# Side-chain swaps in a minibinder against a gammaproteobacterial metal-binding protein

The target was a metal-binding protein from Gammaproteobacteria.

Target sequence: MNCINCKASFNLEFALSNSVFSWPEMQTIWYVCPDCNKGNHIRFNSQKVELIKSVTNNGTSWETVHDYFEPTIDVRIDSTYLHVWFNGKHFEIESRV

Starting binder sequence: SVEEEYERLMEELERKLKEAKTDEELIEVLKEQMKKMEEIAKKVEDRDVKEFMVMEFLYEMKQYVKNASEEVKDVFVEIKEFFFNMMKNQ

Modelled complex:
């Protein structure tokens, strides 16, 4: 997948290890690109993971970057963390800033 | 436009955060900029656009707050909760 601003390539595992915010009710993480410092929204819907592609006054567009069917992603939210299990690894993203 | 207002707010935010020398000054900047961001957010109708703007705003504040005093951090927590509740109520 590619940064919305500079198009630098990254993968979901890297983003999960390097994201900072979570919105528990929205299941969204904030990945800041290390090359340009621009934020990228990644959201976890019921059957897919989506990366933000564009933001305008009138709306957003999103790209599907992972389907939950393979490899399987499990997502759980508690009061402290968004928990993601992906590729046999457990990632914890703080749900409170 | 709302985008232009937002861009100007983000430039002002960075400048004022860098210029703040004391906890009192930093808290004043946080509270002032929160009110300005609230006014902009109210004009944004699309939930995803609003979420993007609010997240970028909060992340910028966090960079100056993470090593600050507990008093400053408590103010930032209140600001985060304010915007979290605003987004939740859409």
């Amino acid at each position: 997948m590619n940064c919305i601003n500079c198009k630098a390539s990254f993968n979901l595992e890297f983003a999960l290890s390097n994201s900072v915010f979570s919105w528990p009710e929205m299941q969204t993480i904030w990945y800041v690109c290390p090359d340009c410092n621009k934020g990228n929204h990644i959201r976890f819907n019921s059957q897919k993971v989506e990366l933000i592609k564009s933001v305008t006054n009138n709306g957003t567009s999103w790209e599907t970057v992972h389907d939950y069917f393979e490899p399987t992603i499990d997502v759980r939210i508690d009061s402290t963390y968004l928990h993601v299990w992906f590729n046999g690894k457990h990632f914890e993203i703080e749900s409170r800033v | 436009s709302v985008e232009e207002e937002y861009e100007r707010l983000m430039e002002e935010l960075e400048r004022k955060l860098k210029e703040a020398k004391t906890d009192e000054e930093l808290i004043e900047v946080l509270k002032e900029q929160m009110k300005k961001m609230e006014e902009i957010a109210k004009k944004v109708e699309d939930r995803d656009v609003k979420e993007f703007m609010v997240m970028e705003f909060l992340y910028e504040m966090k960079q100056y707050v993470k090593n600050a005093s507990e008093e400053v951090k408590d103010v930032f927590v209140e600001i985060k909760e304010f915007f979290f509740n605003m987004m939740k109520n859409q």

All structures and outcomes described here were computed, and none was measured by experiment.

## Helix 3 and the target's strands

The first candidate combined Asp48Val and Met55Tyr in the binder's helix 3, and was predicted to bind worse than the starting design. Asp48 had formed a salt bridge with target Arg43 and hydrogen bonds with target Thr60 and Trp62, while Met55 had lain against the target's Phe21, Trp23, Trp30 and His41. Valine cannot supply those polar bonds, and tyrosine is bulkier and stiffer than methionine. No reliable pose emerged, and either swap could have been responsible.

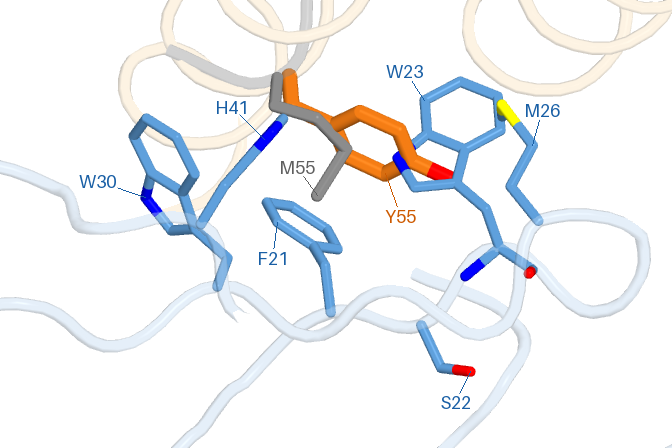
Met55Tyr overlaid on the earlier pose near target Phe21, Trp23, Trp30 and His41, with the old side chain gray, the new one orange and target residues blue. Each close-up shows one of several predicted models, with close polar atoms joined by dashes; a bond that most other predictions lack is treated as absent in the text.

Taken alone, Val49Tyr gave a binder expected to hold the target less tightly than the running best, still the starting design. The compact valine on helix 3 had rested against target Val55 and Gly59. The variant could not be placed with confidence, perhaps because a large ring did not fit so close to the target's backbone.

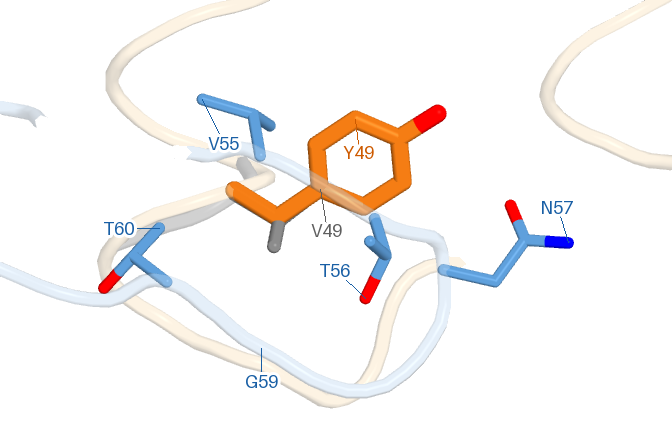
Val49Tyr overlaid on the earlier pose beside target Val55, Gly59 and Thr60.

For Asp46Ala with Phe52Tyr, the computed result was approximate parity with the running best. Binder position 46, in the loop before helix 3, only grazed the target with either side chain. Tyr52 kept the phenylalanine's packing against target His41 and Val55 and added a hydrogen bond to the backbone of target Gly39. The site apparently had room for a hydroxyl, but the pair brought no net benefit and was not kept.

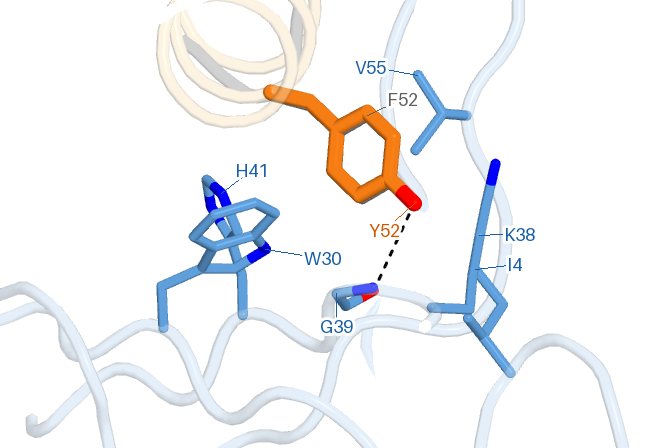
Phe52Tyr among target Trp30, Gly39, His41 and Val55.

As a result of Glu60Lys, predicted affinity increased, and this candidate became the running best. Neither side chain at this helix 3 position made lasting contact with the target. Nearby, binder Val49 gained packing on target Thr60, binder Glu51 moved from target Met26 to Trp23, and binder Met55 lost touch with target His41. The charge reversal may have acted through electrostatics or the binder's own structure, but the contacts did not explain the gain.

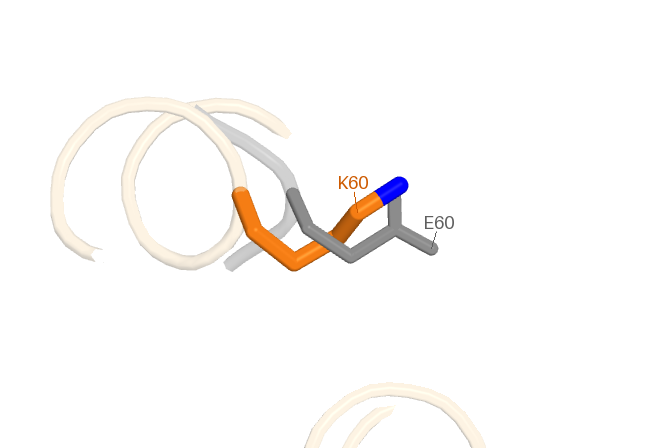
Glu60Lys, with no target residue close enough to be drawn.

## Helices 1 and 4

Modelled binding after Glu3Asp and Phe76Asn was stronger, and both swaps were carried forward. On helix 1, Glu3 had touched target Asn57 and hydrogen-bonded to its backbone. In a shifted pose, the shorter Asp3 packed and hydrogen-bonded with target Trp62 instead. On helix 4, Asn76 touched target Val97 as the phenylalanine had, so that contact did not require a ring. Binder Glu51 also gained a salt bridge with target Arg43, while binder Asp48 let go of target Thr60. Neither swap could be credited separately.

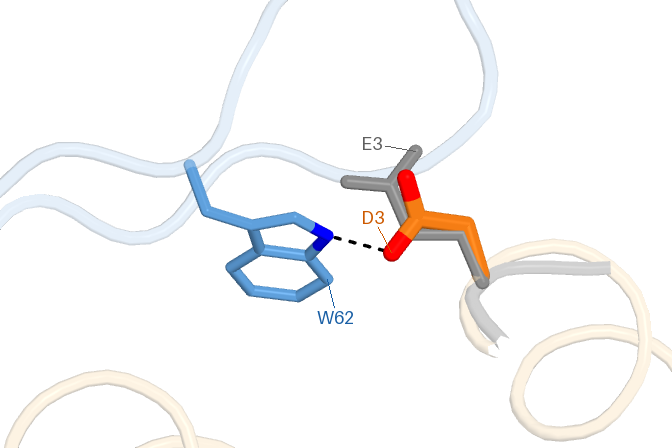
Glu3Asp beside target Trp62, with the old binder overlaid on the new pose.

Against the target, the form carrying Lys80Arg and Phe84Tyr, both on helix 4, performed far worse in the predictions than the running best. Lys80 had hydrogen-bonded to the backbone of target Ser22 and Ser95 while lying against target Trp23 and Val97. Arg80 gave up both bonds and the tryptophan contact, engaging target Arg96 and Val97 instead. Tyr84 kept the phenylalanine's packing on target Trp23 and Glu25 and added a hydrogen bond to the latter, but lost target Met26. The pair was discarded.

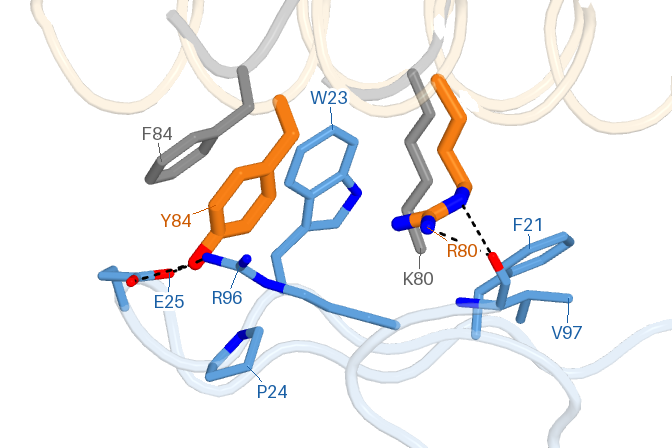
Lys80Arg and Phe84Tyr near target Trp23, Glu25, Arg96 and Val97, with the old binder overlaid on the new pose.

Lys80Arg by itself was also predicted to make the binder bind far worse, so this swap sufficed for a large loss. Arginine retained the backbone bond to target Ser95 but lost target Ser22 and Trp23, and the pose moved. Although the charge was unchanged, the broad, flat guanidinium group probably could not sit between the backbone carbonyls as lysine's compact amine had.

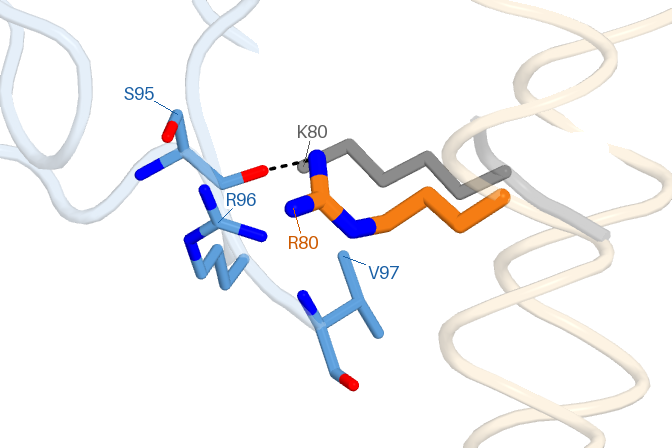
Lys80Arg near target Ser95, Arg96 and Val97, with the old binder overlaid on the new pose.

The candidate with Ile79Val and Phe84Tyr was expected to bind more tightly than the running best, and it took over that role. Position 79 on helix 4 had no persistent target contact before or after, and Tyr84 packed on target Trp23, Glu25 and Met26 just as phenylalanine had. Elsewhere, binder Asp48 regained target Thr60 and binder Asp46 settled against target Gly59, while binder Asp3 and Val49 left target Trp62. Tyrosine was evidently acceptable with Lys80 in place, although the contacts did not reveal which swap helped.

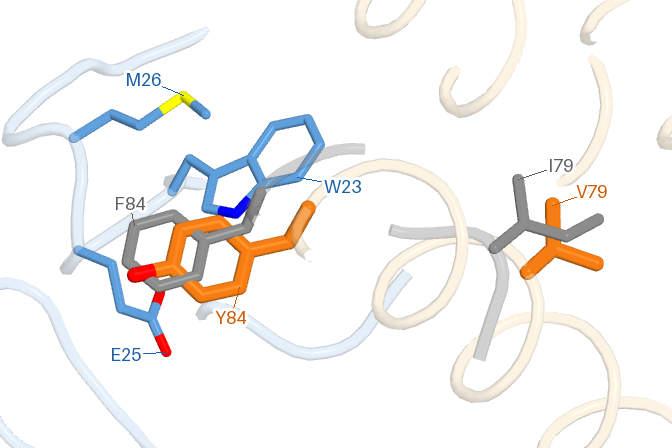
Phe84Tyr and Ile79Val, shown with target Trp23, Glu25 and Met26.

## The polar anchor and the aromatic surface

When Asp48Pro and Phe83Leu were examined together, the computed result was a large loss relative to the running best. No dependable pose was obtained. Phe83 on helix 4 had only brushed target Trp23, whereas Asp48 had tied the binder to target Arg43, Thr60 and Trp62. Proline, like the earlier valine, removed the carboxylate, and it could also have disturbed helix 3. Position 48 was thus the likelier cause, though it was never changed alone.

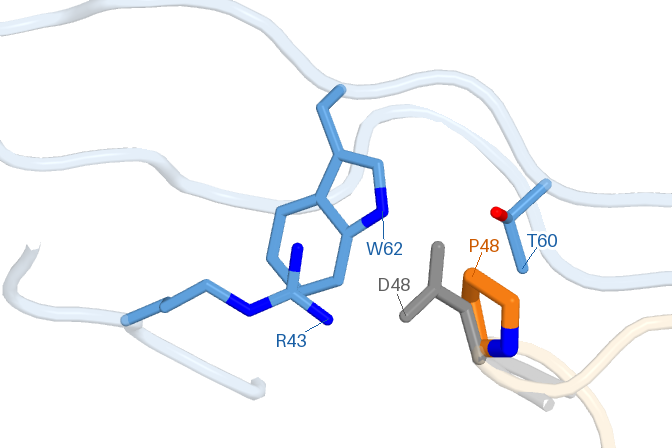
Asp48Pro overlaid on the earlier pose near target Arg43, Thr60 and Trp62.

With Met55Phe and Asn76Phe, predicted affinity fell sharply. Phe55 kept the methionine's contacts with target Trp23, Trp30 and His41 but exchanged target Phe21 for Val97. The restored Phe76 lost the asparagine's contact with Val97, and binder Tyr59 and Lys62 also lost packing on target Trp30 and Val20, respectively. A rigid ring at position 55 may have fitted this aromatic surface less well than flexible methionine, but the second swap left that uncertain.

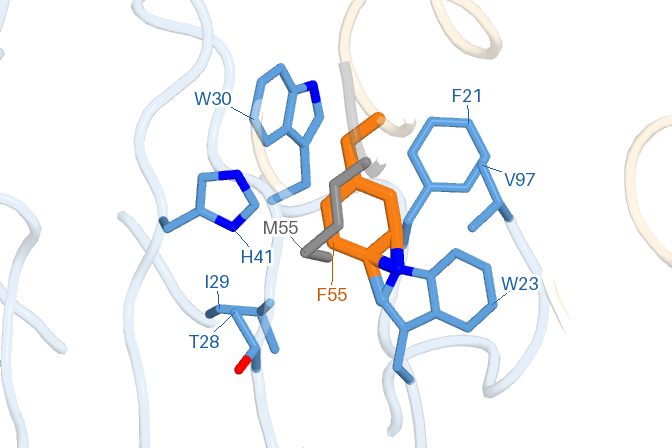
Met55Phe among target Phe21, Trp23, Trp30, His41 and Val97.

Modelled binding after Tyr59Gln and Lys80Tyr was much weaker, and the binder had no well-defined position on the target. Tyr59 on helix 3 had covered target Val20, Trp30 and Val32, a hydrophobic patch poorly suited to a polar amide. Tyrosine at position 80 lacked the amine that had bridged the backbone of target Ser22 and Ser95. Either change could plausibly account for the result.

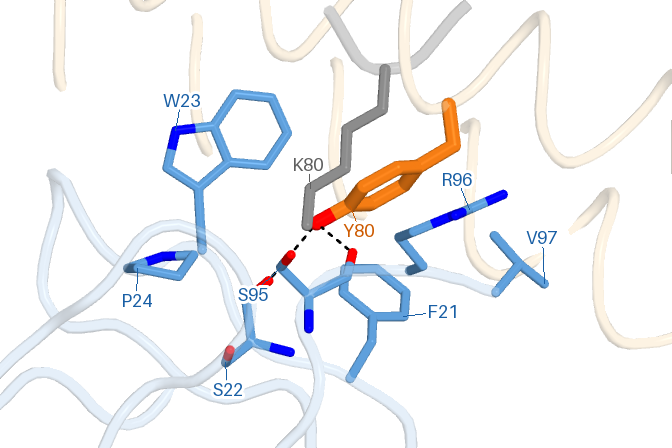
Lys80Tyr near target Ser22, Trp23, Ser95 and Val97.

The Asp46Gln form was predicted to perform far worse against the target than the running best. Asp46 had packed on target Gly59, whereas glutamine only skimmed target Asn58 and Gly59. Binder Asp48 also lost its packing on target Thr60 and its hold on target Trp62. Since alanine had been tolerated in an earlier pair, the longer side chain may have mattered more than the lost charge, by unsettling the neighbouring anchor.

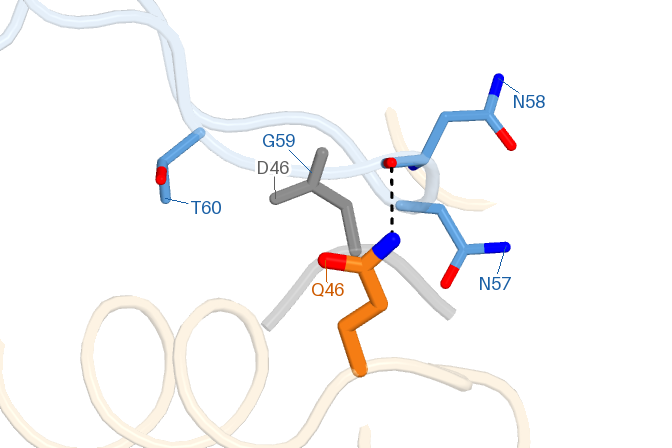
Asp46Gln beside target Asn57, Asn58, Gly59 and Thr60.

Together, Met55Ala and Tyr59Trp made the binder bind far worse in the calculations. Ala55 still touched target Phe21 and Trp30 but no longer reached Trp23 or His41. Trp59 retained target Val20 and Val32 while losing Trp30, and binder Leu58 came away from target Trp23. The larger ring apparently did not compensate for the packing lost one helical turn away.

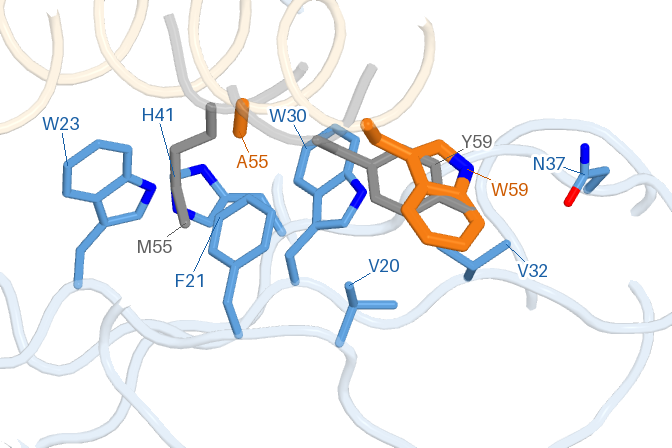
Met55Ala and Tyr59Trp against target Val20, Phe21, Trp23, Trp30, Val32 and His41.

The variant with Phe52Arg and Glu56Leu was expected to bind much less tightly than the running best. Phe52 had nestled among target Trp30, His41, Ile52 and Val55, and Glu56 had packed on Trp30 while forming a salt bridge with target Lys38. The swaps put a charge at a largely hydrophobic site and removed the lysine's acidic partner. No trustworthy pose remained to distinguish these effects.

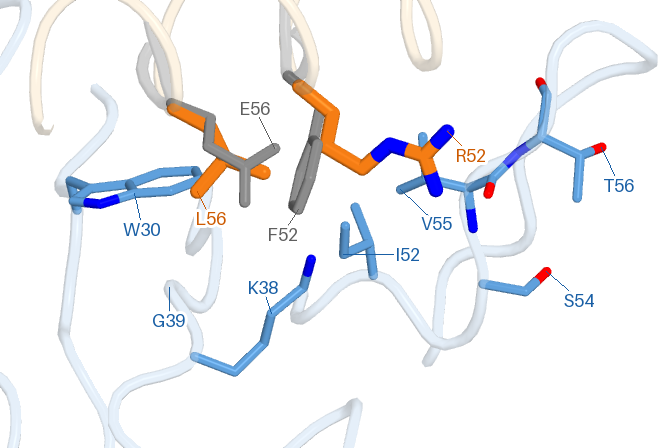
Phe52Arg and Glu56Leu overlaid on the earlier pose near target Trp30, Lys38, Ile52 and Val55.

## The rim and the start of helix 3

For Val2Phe with Asp74Leu, the computed result was a large loss relative to the running best. Phe2 on helix 1 reached target Asn57, where valine had made no stable contact. Leu74 on helix 4 gave up the aspartate's salt bridge to target Arg96 and offered nothing in its place. The pose shifted, and binder Asp48 lost its hydrogen bond to target Trp62. The missing charge pair or the added bulk could have been responsible.

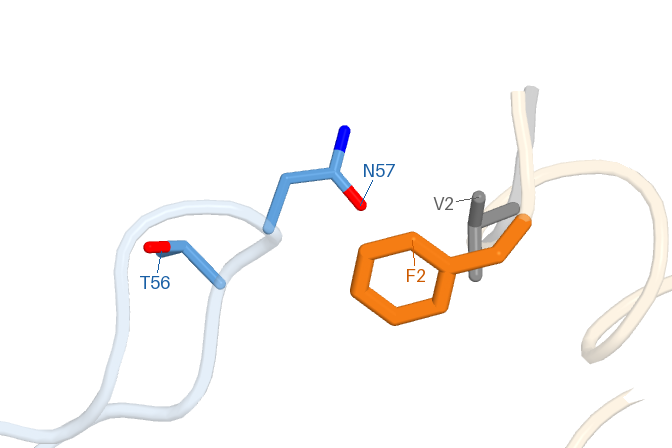
Val2Phe beside target Thr56 and Asn57.

As a result of Phe52Met, predicted affinity decreased greatly. Methionine retained target His41 but lost the ring's contacts with target Trp30, Ile52 and Val55. The pose moved, and binder Asp48 and Val49 each lost an interaction with target Thr60. Together with the tolerated tyrosine, this suggested that the site needed a broad aromatic face and that hydrophobicity alone was insufficient.

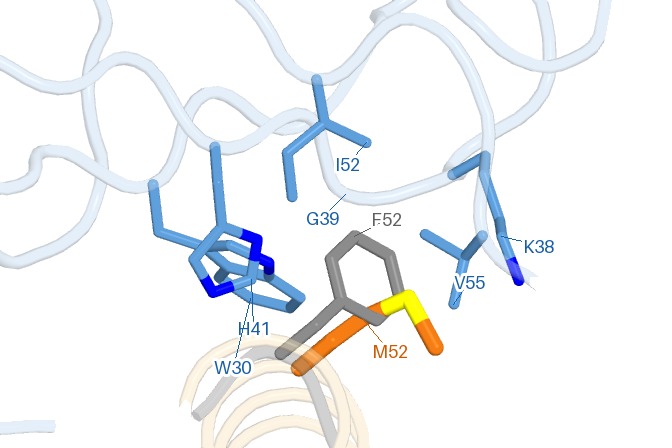
Phe52Met among target Trp30, His41, Ile52 and Val55.

Binding after Asp3Ala and Glu51Val was modelled as much weaker. Asp3, which by then packed on target Asn57, became an alanine that scarcely reached it. Glu51 had packed on target Met26 and His41 and hydrogen-bonded to the histidine, whereas valine touched only Trp23 and Met26. In the altered pose, binder Asp48 lost its hydrogen bonds to target Thr60 and Trp62. Glu51 may have helped to align helix 3, though its role was not isolated.

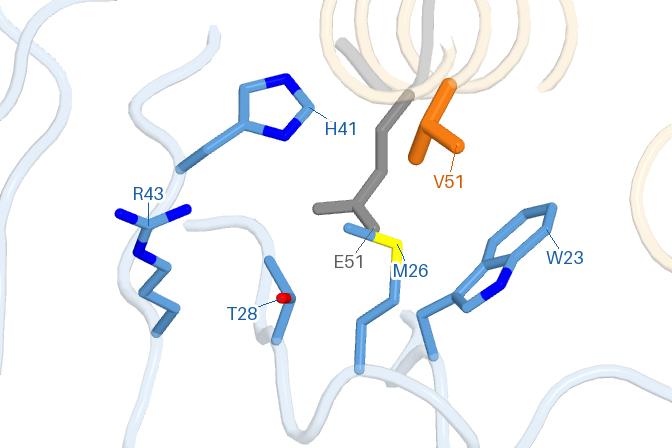
Glu51Val near target Trp23, Met26, His41 and Arg43.

The form with Lys73Ile and Phe83Met was predicted to perform far worse than the running best. Lys73 on helix 4 had been at the fringe of target Arg96 and Val97, and isoleucine made no sustained contact. Met83, like phenylalanine, only grazed target Trp23. Binder Lys62 and Glu70 lost their polar links to target Arg96, which hinted at an indirect effect, but the swapped residues' own contacts did not explain so large a loss.

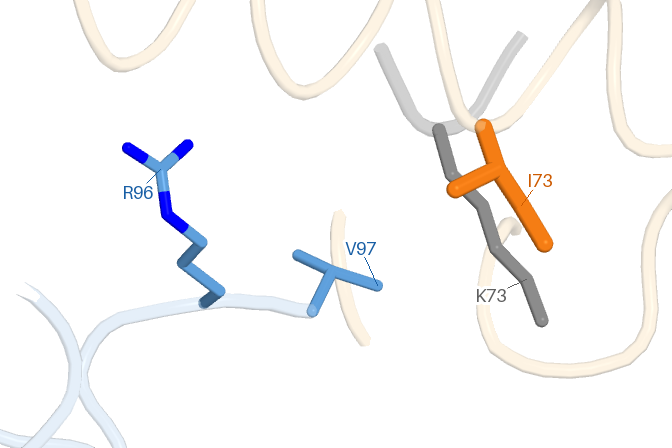
Lys73Ile near target Arg96 and Val97.

Glu51Arg and Glu56Ser were predicted to make the binder bind far worse. The binder adopted a different pose, in which Arg51 left target Met26 and His41 to pack on Trp23 and hydrogen-bond to the backbone of target Ser95. Ser56 still touched target Trp30 but lacked the salt bridge to target Lys38. Removing both acids probably spoiled the match to a surface bearing Lys38 and Arg43.

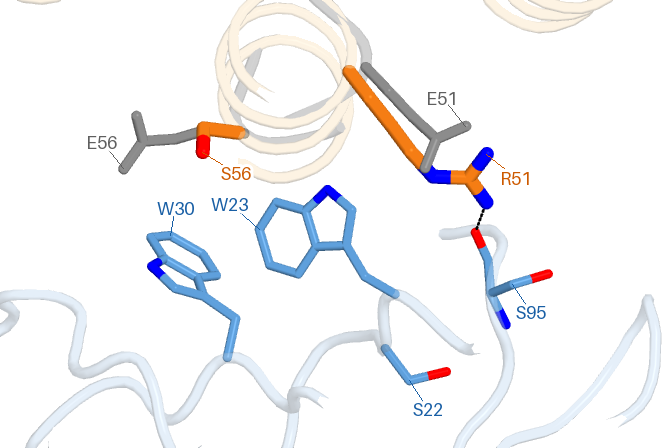
Glu51Arg and Glu56Ser near target Ser22, Trp23, Trp30 and Ser95, with the old binder overlaid on the new pose.

## The interface as a whole

The best design overall carried Glu3Asp, Glu60Lys, Phe76Asn, Ile79Val and Phe84Tyr. Its interface was modelled with confidence, and it was predicted to bind far better than the starting design.

Final binder sequence: SVDEEYERLMEELERKLKEAKTDEELIEVLKEQMKKMEEIAKKVEDRDVKEFMVMEFLYKMKQYVKNASEEVKDVNVEVKEFFYNMMKNQ

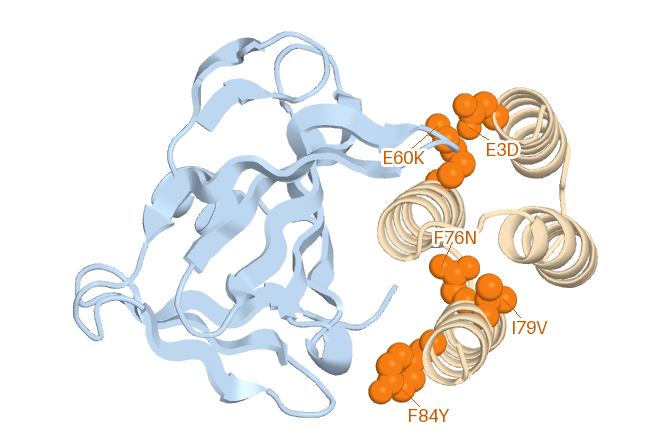
The final complex, with the target pale blue, the binder pale orange and the side chains that differ from the start shown as orange spheres.

The predictions favored keeping the central face of helix 3 intact. That meant an aromatic ring at binder position 52 against target Trp30, His41, Ile52 and Val55, flexible Met55 against target Phe21 and Trp23, and Tyr59 over target Val20, Trp30 and Val32. Around these, they favored compact Val49, a short side chain at position 46, and the acids Asp48, Glu51 and Glu56, facing target Arg43, His41 and Lys38, respectively. On helix 4, the preferred arrangement had Lys80 bridging the target's backbone at Ser22 and Ser95, an aromatic residue at position 84 over target Trp23 and Met26, and acids at positions 70 and 74 beside target Arg96.

The clearest changes to avoid, each tested singly, were tyrosine at binder position 49, arginine at 80, glutamine at 46 and methionine at 52. Removing the interface acids or replacing Met55 or Tyr59 was also disfavored, although that evidence came from paired swaps. The predicted gains came from changes at the rim or away from the target, with the central side chains left in place.